Redesigning a nanobody against an Acinetobacter blue-light sensor

The target was a BLUF protein (sensor of blue light using FAD) from Acinetobacter: MGNTLTRLCYASQTVKEENAIRQDLMDILTEAVNFNQRHQVYGVLYYGGGKFFQCLEGDSEIVNPLFYEKITKDPRHTGVELLDLTEISDVKFGQWHMKYAPYDKAMLGFFNDRGISEFDPFILQEQGLEDFISYLLKV

The starting binder was a nanobody: QVQLQESGGGLVQAGGSLRLSCAASGNIRNLFSMGWYRQAPGKEREFVAGIEFLRIKYADSVKGRFTISRDNAKNTVYLQMNSLKPEDTAVYYCAASRRVGTWDYWGQGTQVTVSS

Backbone model:
């Protein structure tokens, strides 16, 4: 069977506040690096301001169940909103990694240019998602 | 914002069929859930059928008789209703959401009446 490649993006809110979330972030990093490297899942997870943005690319038979069965049911976040689910011809993101949004000043510039003072991935559901993805892929 | 518009309702005799359509504004690829609820007079709105992140679900009362499908190119979800019964009489609402565990967008509804 030919495997379909997919890009899936979502935004969510953290359950714990920033001063209590460190262990959750370390656990997520460890779990995600191990799984994503093993299963050829590429992309990025941004954390900042009580929010997550993640983009995942890979085999749809891996990415779709990962999202539906694991990510949406993970108690470390809530308010999960799907931003994109698109069939792709090629993986464009590199090796999966986690980033702290306040430290990525170029990425924050994307929001600032749109009148938004901080990392707010939930606005991407209404505007700018395709431009944001393109921006992330250039760096 | 997603806007939903139902069509295809009407009057049909018991045992008959109807096909409901729900056209969505914009691309539906980023909708986590799309589906159908119904409400008979004096009753609570109830789930009928839905596509929840590529998974199809049906209420027990309609399994085997109703089929939900979607056409991404037309940004439309369909409900094929076969072997209709008077108990299926209701206003049918299309619903959708980007969020897990909620239904954020609703159509205005379309009446389905099944006569004896």
């Amino acid at each position: 069977m030919g495997n379909t490649l997919t890009r899936l993006c979502y935004a969510s809110q953290t359950v714990k506040e920033e001063n209590a979330i460190r262990q959750d972030l370390m656990d997520i990093l460890t779990e995600a690096v191990n799984f994503n490297q093993r299963h050829q899942v590429y992309g990025v997870l941004y954390y900042g301001g009580g929010k997550f943005f993640q983009c995942l690319e890979g085999d749809s038979e891996i990415v779709n169940p990962l999202f539906y069965e694991k990510i949406t049911k993970d108690p470390r976040h809530t308010g999960v909103e799907l931003l994109d689910l698109t069939e792709i011809s090629d993986v464009k993101f590199g090796q999966w990694h986690m980033k702290y949004a306040p430290y990525d000043k170029a990425m924050l510039g994307f929001f600032n240019d749109r009148g938004i003072s901080e990392f707010d991935p939930f606005i991407l559901q209404e505007q700018g998602l395709e431009d944001f993805i393109s921006y992330l892929l250039k760096v | 914002q997603v806007q939903l518009q139902e069509s295809g309702g009407g009057l049909v005799q018991a045992g008959g069929s109807l096909r409901l359509s729900c056209a969505a504004s914009g691309n539906i690829r980023n909708l986590f859930s799309m589906g159908w609820y119904r409400q008979a007079p004096g009753k609570e709105r109830e789930f009928v059928a839905g596509i929840e992140f590529l998974r199809i679900k049906y209420a027990d009362s309609v399994k085997g008789r109703f089929t939900i499908s979607r056409d991404n190119a037309k940004n439309t979800v369909y409900l094929q209703m076969n072997s209709l019964k008077p108990e299926d009489t209701a206003v049918y609402y299309c619903a959708a959401s980007r969020r897990v565990g909620t239904w954020d967008y609703w159509g205005q509804g379309t009446q389905v009446t099944v006569s004896s």

The site combined a target helix carrying N64, F67, Y68, E69 and T72 with the neighboring stretch from V80 to T86, most of it a strand. Target L8 and Q125 also contributed. The nanobody set F53, in its CDR2 loop, between helix and strand, while CDR1 and CDR3 reached along the strand. Numbering is sequential in each chain and follows no antibody scheme.

All structures and binding effects here were computed, not measured. In each round, a script made substitutions in the best design so far, called the template.

Round 1 made L31F in CDR1, where the leucine only grazed target L82. The change seemed to help predicted binding, and the variant became the template. The phenylalanine had no lasting contact of its own, but its surroundings shifted. Binder N27 reached target E126, and binder R29 gained hydrogen bonds to the backbones of target L83 and Q125, while CDR3 gave up some contacts. The larger side chain may have worked indirectly, by repositioning its loop.

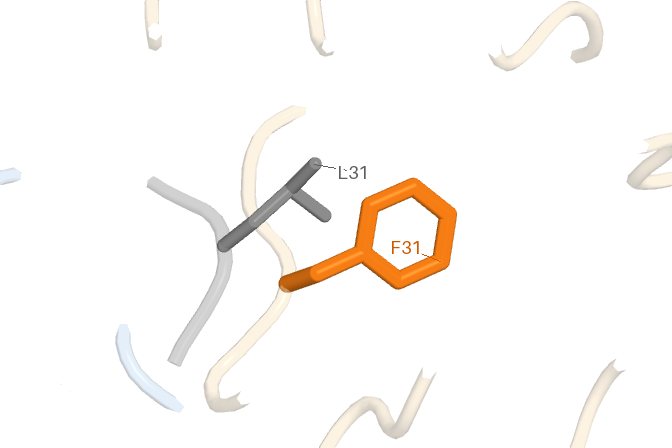
Binder L31F is shown with the old side chain in gray and the new one in orange, with no target residue (blue in other close-ups) near enough to draw. The close-ups each come from a single predicted structure, whose polar contacts are dashed; the text counts only contacts that most of the models share.

Round 2 combined N27Y, I28Q and F53L. In CDR1, N27 rested on target E126 and I28 brushed target Q125, while F53 nestled among target L8, N64, F67, Y68, L82 and L85. On this prediction, the trio would make binding much weaker, so the template stayed. No reliable binding position emerged. Leucine may have underfilled the largely hydrophobic pocket, though the CDR1 substitutions could also have been responsible.

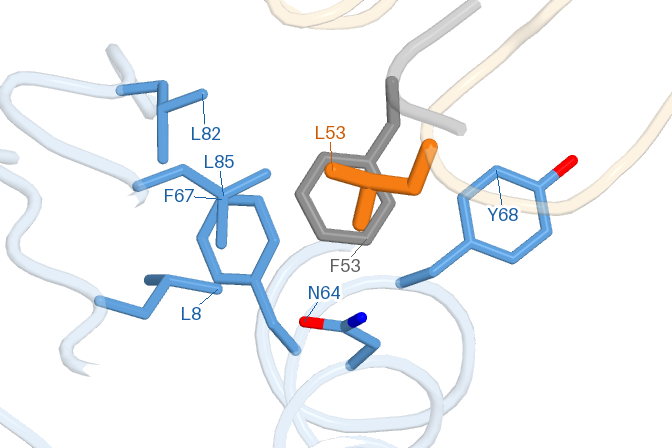
Binder F53L is shown among target L8, N64, F67, Y68, L82 and L85.

Round 3 tried R29F and N30F in CDR1. Both original residues hydrogen-bonded to target L83 and Q125, and R29 also formed salt bridges with target D84 and E130. The pair yielded a binder expected to grip far less firmly than the template, and it was dropped. Its placement was uncertain. Phenylalanine side chains offer neither charge nor hydrogen bonds, which probably made them a poor match for this polar patch.

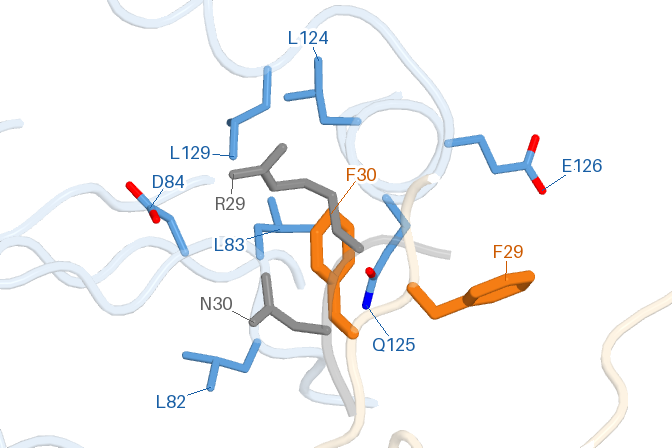
Binder R29F and N30F are overlaid on the template's pose near target L83, D84 and Q125.

Round 4 paired N27R with R99I. Binder N27 lay against target E126, and R99, in CDR3, touched target G79 and formed a salt bridge with target E81. Introduced into the template, the substitutions produced a loss in predicted binding and were not kept. The new arginine still met target E126, and the isoleucine lay against target G79 and E81. Losing the salt bridge was a plausible cause, although neither substitution was tested alone.

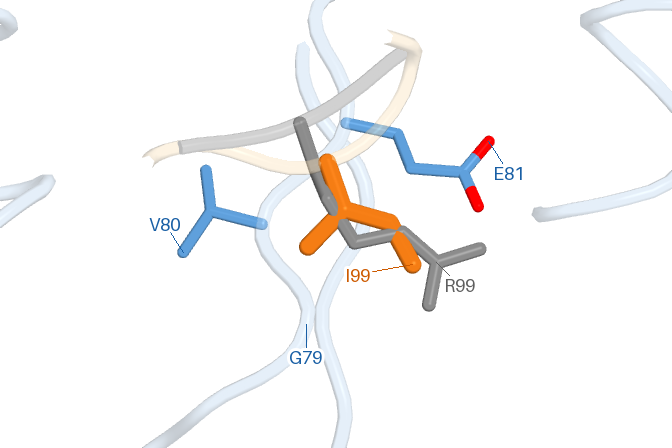
Binder R99I is shown beside target G79, V80 and E81.

Round 5 made F53N and R98L. F53 occupied the pocket between helix and strand, while R98, in CDR3, leaned on target E81 and paired its charge with target E126. Modelled engagement of the target waned sharply, and the template stood. The variant could not be placed with confidence. A small polar residue in a greasy pocket, a lost charge pair, or both could account for that.

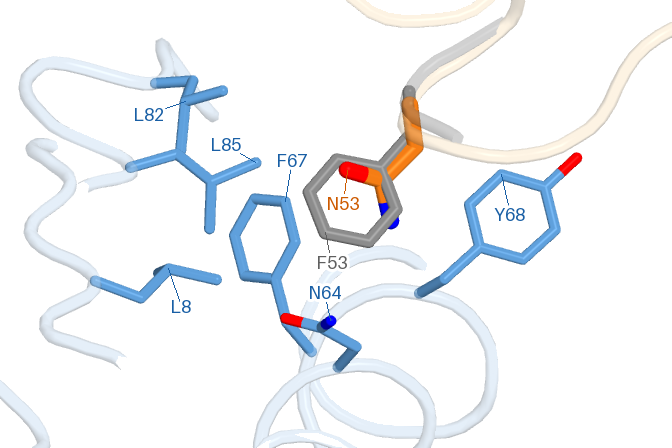
Binder F53N is overlaid on the template's pose among target L8, F67, Y68, L82 and L85.

Round 6 changed adjacent CDR2 residues with E52Y and F53L. E52 pressed against target Y68 and hydrogen-bonded to it, next to the pocket holding binder F53. The change seemed to hurt predicted binding badly and was discarded. There was no dependable complex to inspect, but altering both residues may have undone the fit around that target tyrosine.

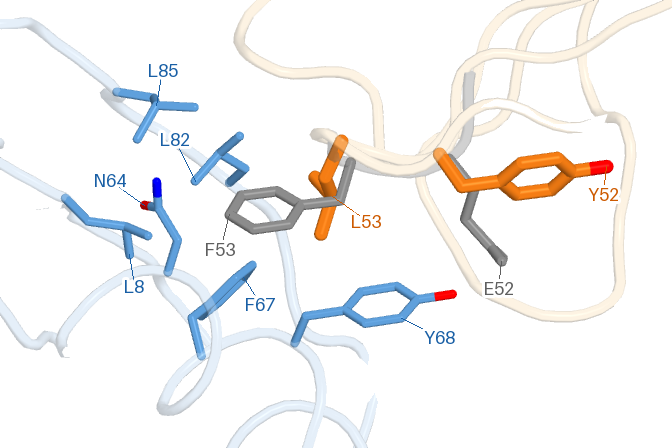
Binder E52Y and F53L are overlaid on the template's pose near target N64, F67, Y68 and L85.

Round 7 touched all three loops with F32S, L54T and R98H. F32 sat against target F67, Y68 and T72, L54 against target N64 and L85, and R98 against target E81 and E126. On this prediction, binding would be far weaker, so the template was retained. How the variant would dock remained unclear. Serine and threonine offer less hydrophobic surface than the residues they replaced, which may have contributed.

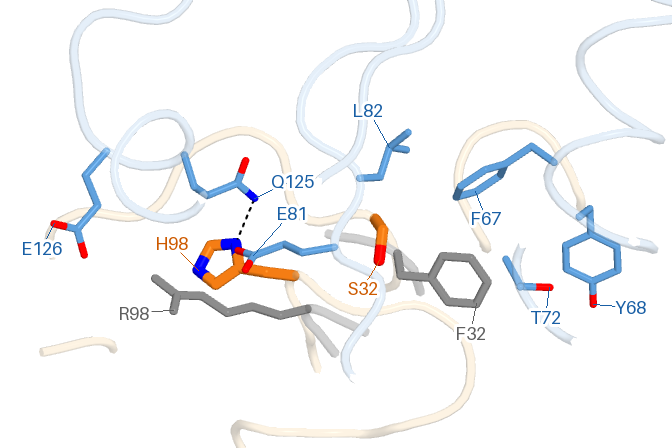
Binder F32S and R98H are shown with target F67, Y68, T72, E81 and E126.

Round 8 tested R98H alone, replacing the arginine that met target E81 and E126. It yielded a binder modelled to hold the target much less firmly, and the template was unchanged. H98 made a backbone-to-backbone hydrogen bond with target L82 and also bonded to target Q125, but binder R29 lost contacts with target L83 and Q125. In this setting, the new bonds apparently did not repay the missing salt bridge and the disturbance to CDR1.

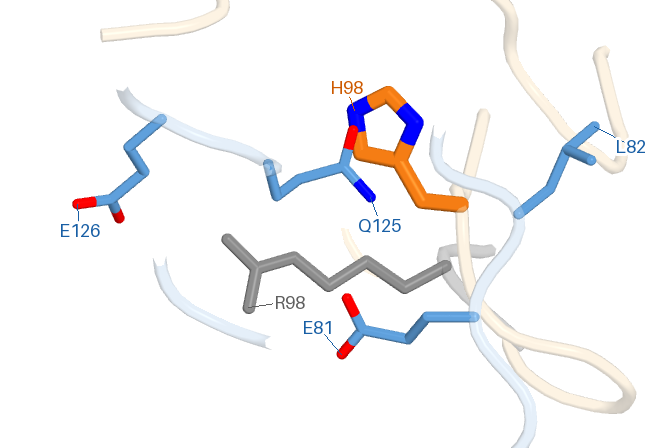
Binder R98H is shown with target E81, L82, Q125 and E126.

Round 9 made R29H. The arginine formed salt bridges with target D84 and E130 and also contacted target L83, Q125 and L129. Introduced into the template, histidine produced a large computed loss in binding and was rejected. No convincing arrangement of the two proteins appeared. Shorter and mostly uncharged, histidine probably could not span those acidic partners.

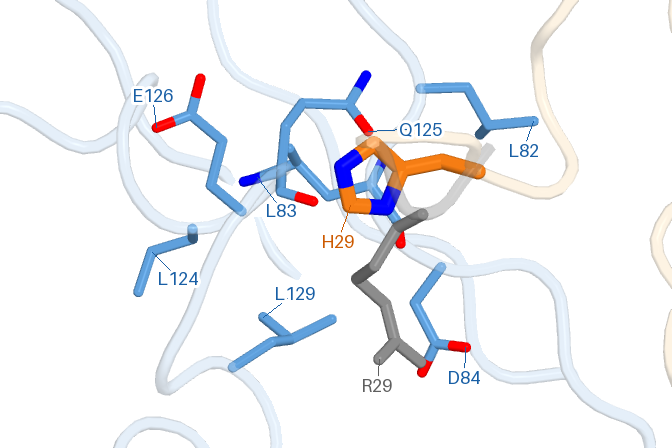
Binder R29H is overlaid on the template's pose near target L83, D84, Q125 and L129.

Round 10 combined N30L, F32Q and L54Y. N30 hydrogen-bonded to target L83 and Q125, F32 lay on the helix around target F67 and Y68, and L54 touched target N64 and L85. Predicted engagement fell steeply, and the variant was set aside. L30 rested on target L82 and D84 but lacked the bond to L83, Q32 only skimmed target F67 and L82, and Y54 met target N64 and Y68. The lost hydrogen bond and the thinner packing at binder position 32 were both likely costs.

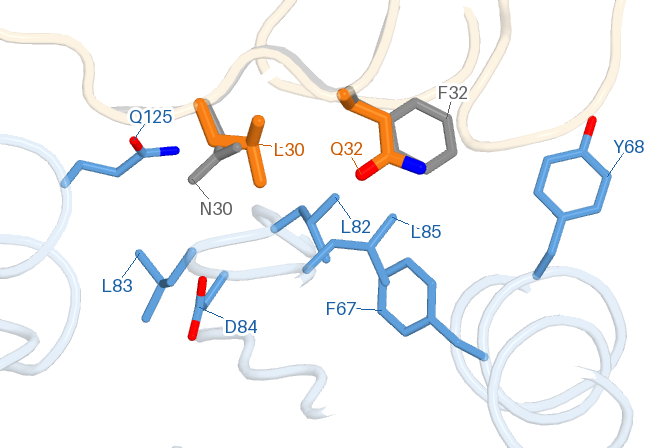
Binder N30L and F32Q are shown with target F67, Y68, L82, L83 and D84.

Round 11 made R99N, at the arginine that touched target G79 and paired with target E81. The change seemed to hurt computed binding greatly and was not adopted. Asparagine still reached target E81 but formed no salt bridge, and binder R29 lost its bond to target L83. Together with round 4, this suggested that a positive charge mattered here.

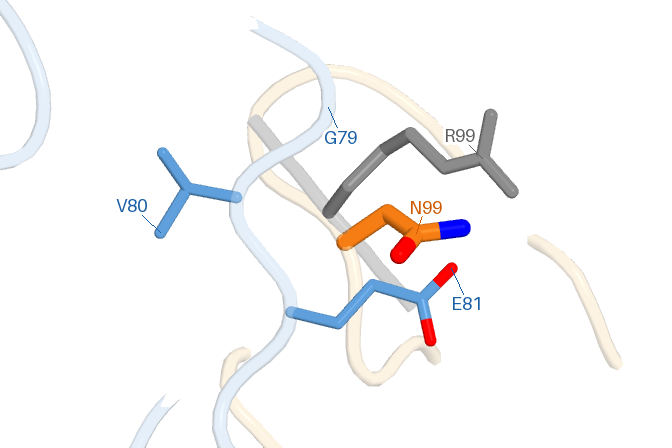
Binder R99N is shown beside target G79, V80 and E81.

Round 12 brought F53S, R98E and R99F. F53 filled the pocket, while R98 and R99 paired with target E126 and E81, respectively. On this prediction, the set would weaken binding severely, so the template stayed. The variant found no trustworthy position on the target. An emptied pocket and a more negative CDR3 facing acidic residues were both possible reasons.

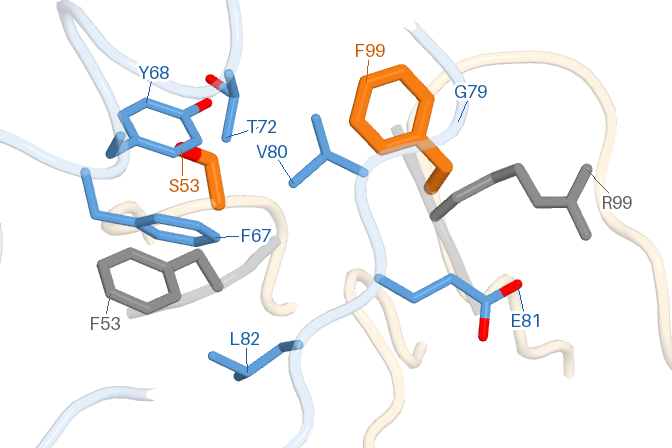
Binder F53S and R99F are overlaid on the template's pose near target F67, Y68, E81 and L82.

Round 13 joined R29K with F53S, changing both the arginine that linked target D84 and E130 and the ring in the pocket. This yielded a binder predicted to grip far less firmly, and it was dropped. Its docking was unresolved. Lysine kept the charge, but with the ring also gone, there was no telling whether it could stand in for arginine.

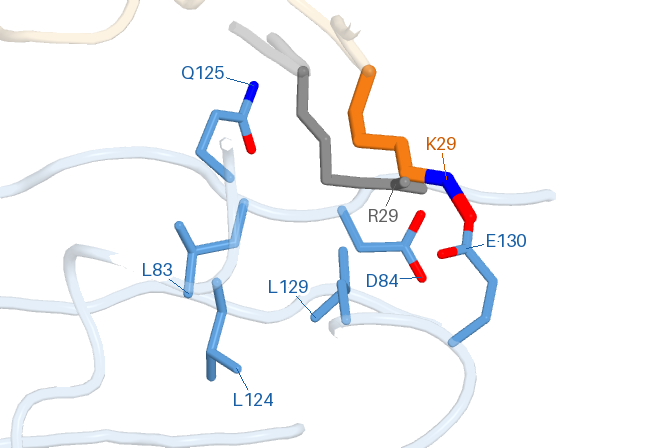
Binder R29K is shown with target L83, D84, Q125, L129 and E130.

Round 14 paired L54I with R98H. L54 lay against target N64 and L85, and R98 contacted target E81 and E126. Introduced together, they produced a gain in predicted binding, and the variant became the template. I54 now rested on target N64 and Y68. H98 touched target E81 and Q125 and bonded through its backbone to target L82. Binder V100 regained contact with target V80, although binder R29 again lost contacts with target L83 and Q125. Only L54I separated this design from that of round 8, so the branched isoleucine may have seated the loops in a way that suited histidine.

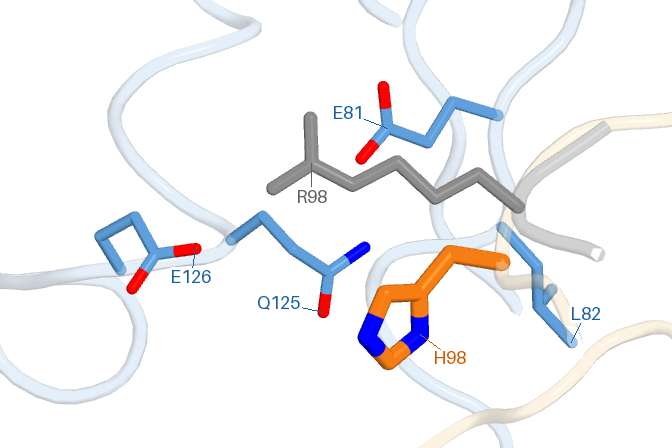
Binder R98H is shown beside target E81, L82, Q125 and E126.

Round 15 made I54L, I56P and T102S. I54 touched target N64 and Y68, whereas I56 in CDR2 and T102 in CDR3 had no consistent target contact. Modelled engagement intensified, and all three were kept. The restored leucine lay on target L85, and neither P56 nor S102 made a lasting contact. Those two were the only differences from the round 8 variant, so H98 did not strictly need I54. The contacts did not explain the gain, though an effect on loop shape was possible.

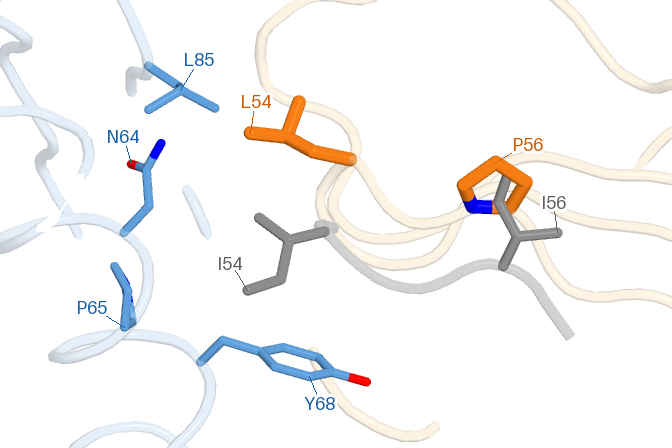
Binder I54L and I56P are shown with target N64, P65, Y68 and L85.

The best design overall came from round 15 and carried L31F, I56P, R98H and T102S. Its interface was modelled with confidence, and its predicted binding was far better than that of the starting nanobody.

Its sequence was: QVQLQESGGGLVQAGGSLRLSCAASGNIRNFFSMGWYRQAPGKEREFVAGIEFLRPKYADSVKGRFTISRDNAKNTVYLQMNSLKPEDTAVYYCAASHRVGSWDYWGQGTQVTVSS

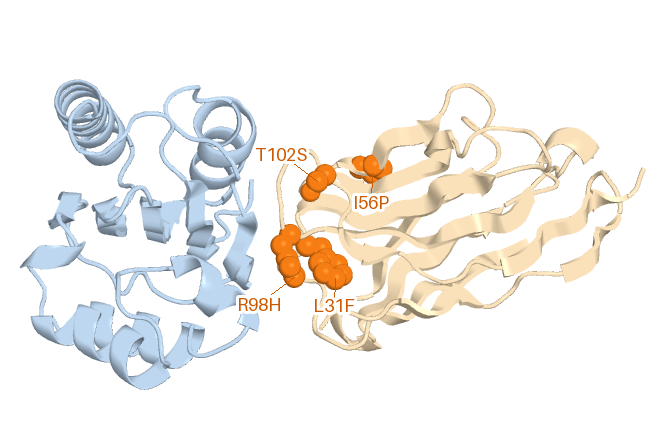
The whole final complex is shown with the target in pale blue, the binder in pale orange and the side chains that differ from the start as orange spheres.

Against this target, the predictions favored an aromatic core, with binder F53 in the pocket between helix and strand and binder F32 on target F67 and Y68. Every variant that replaced either ring fared much worse, though always alongside other substitutions. Around that core, the best design kept polar partners: binder E52 for target Y68, binder R55 for target E69, and binder N30 for target L83 and Q125. Binder H98 and V100 added backbone hydrogen bonds to target L82 and V80.

The predictions also favored arginine at binder position 99, beside target E81, and at binder position 29, although R29 was not among the final design's steady contacts. They argued against shrinking the aromatic residues or removing those two charges. Histidine at binder position 98 was favored only in company, with either I54 or the P56 and S102 pair. Finally, they favored F31 and that same pair despite their lack of steady target contacts, which suggests that the residues shaping the loops deserve attention too.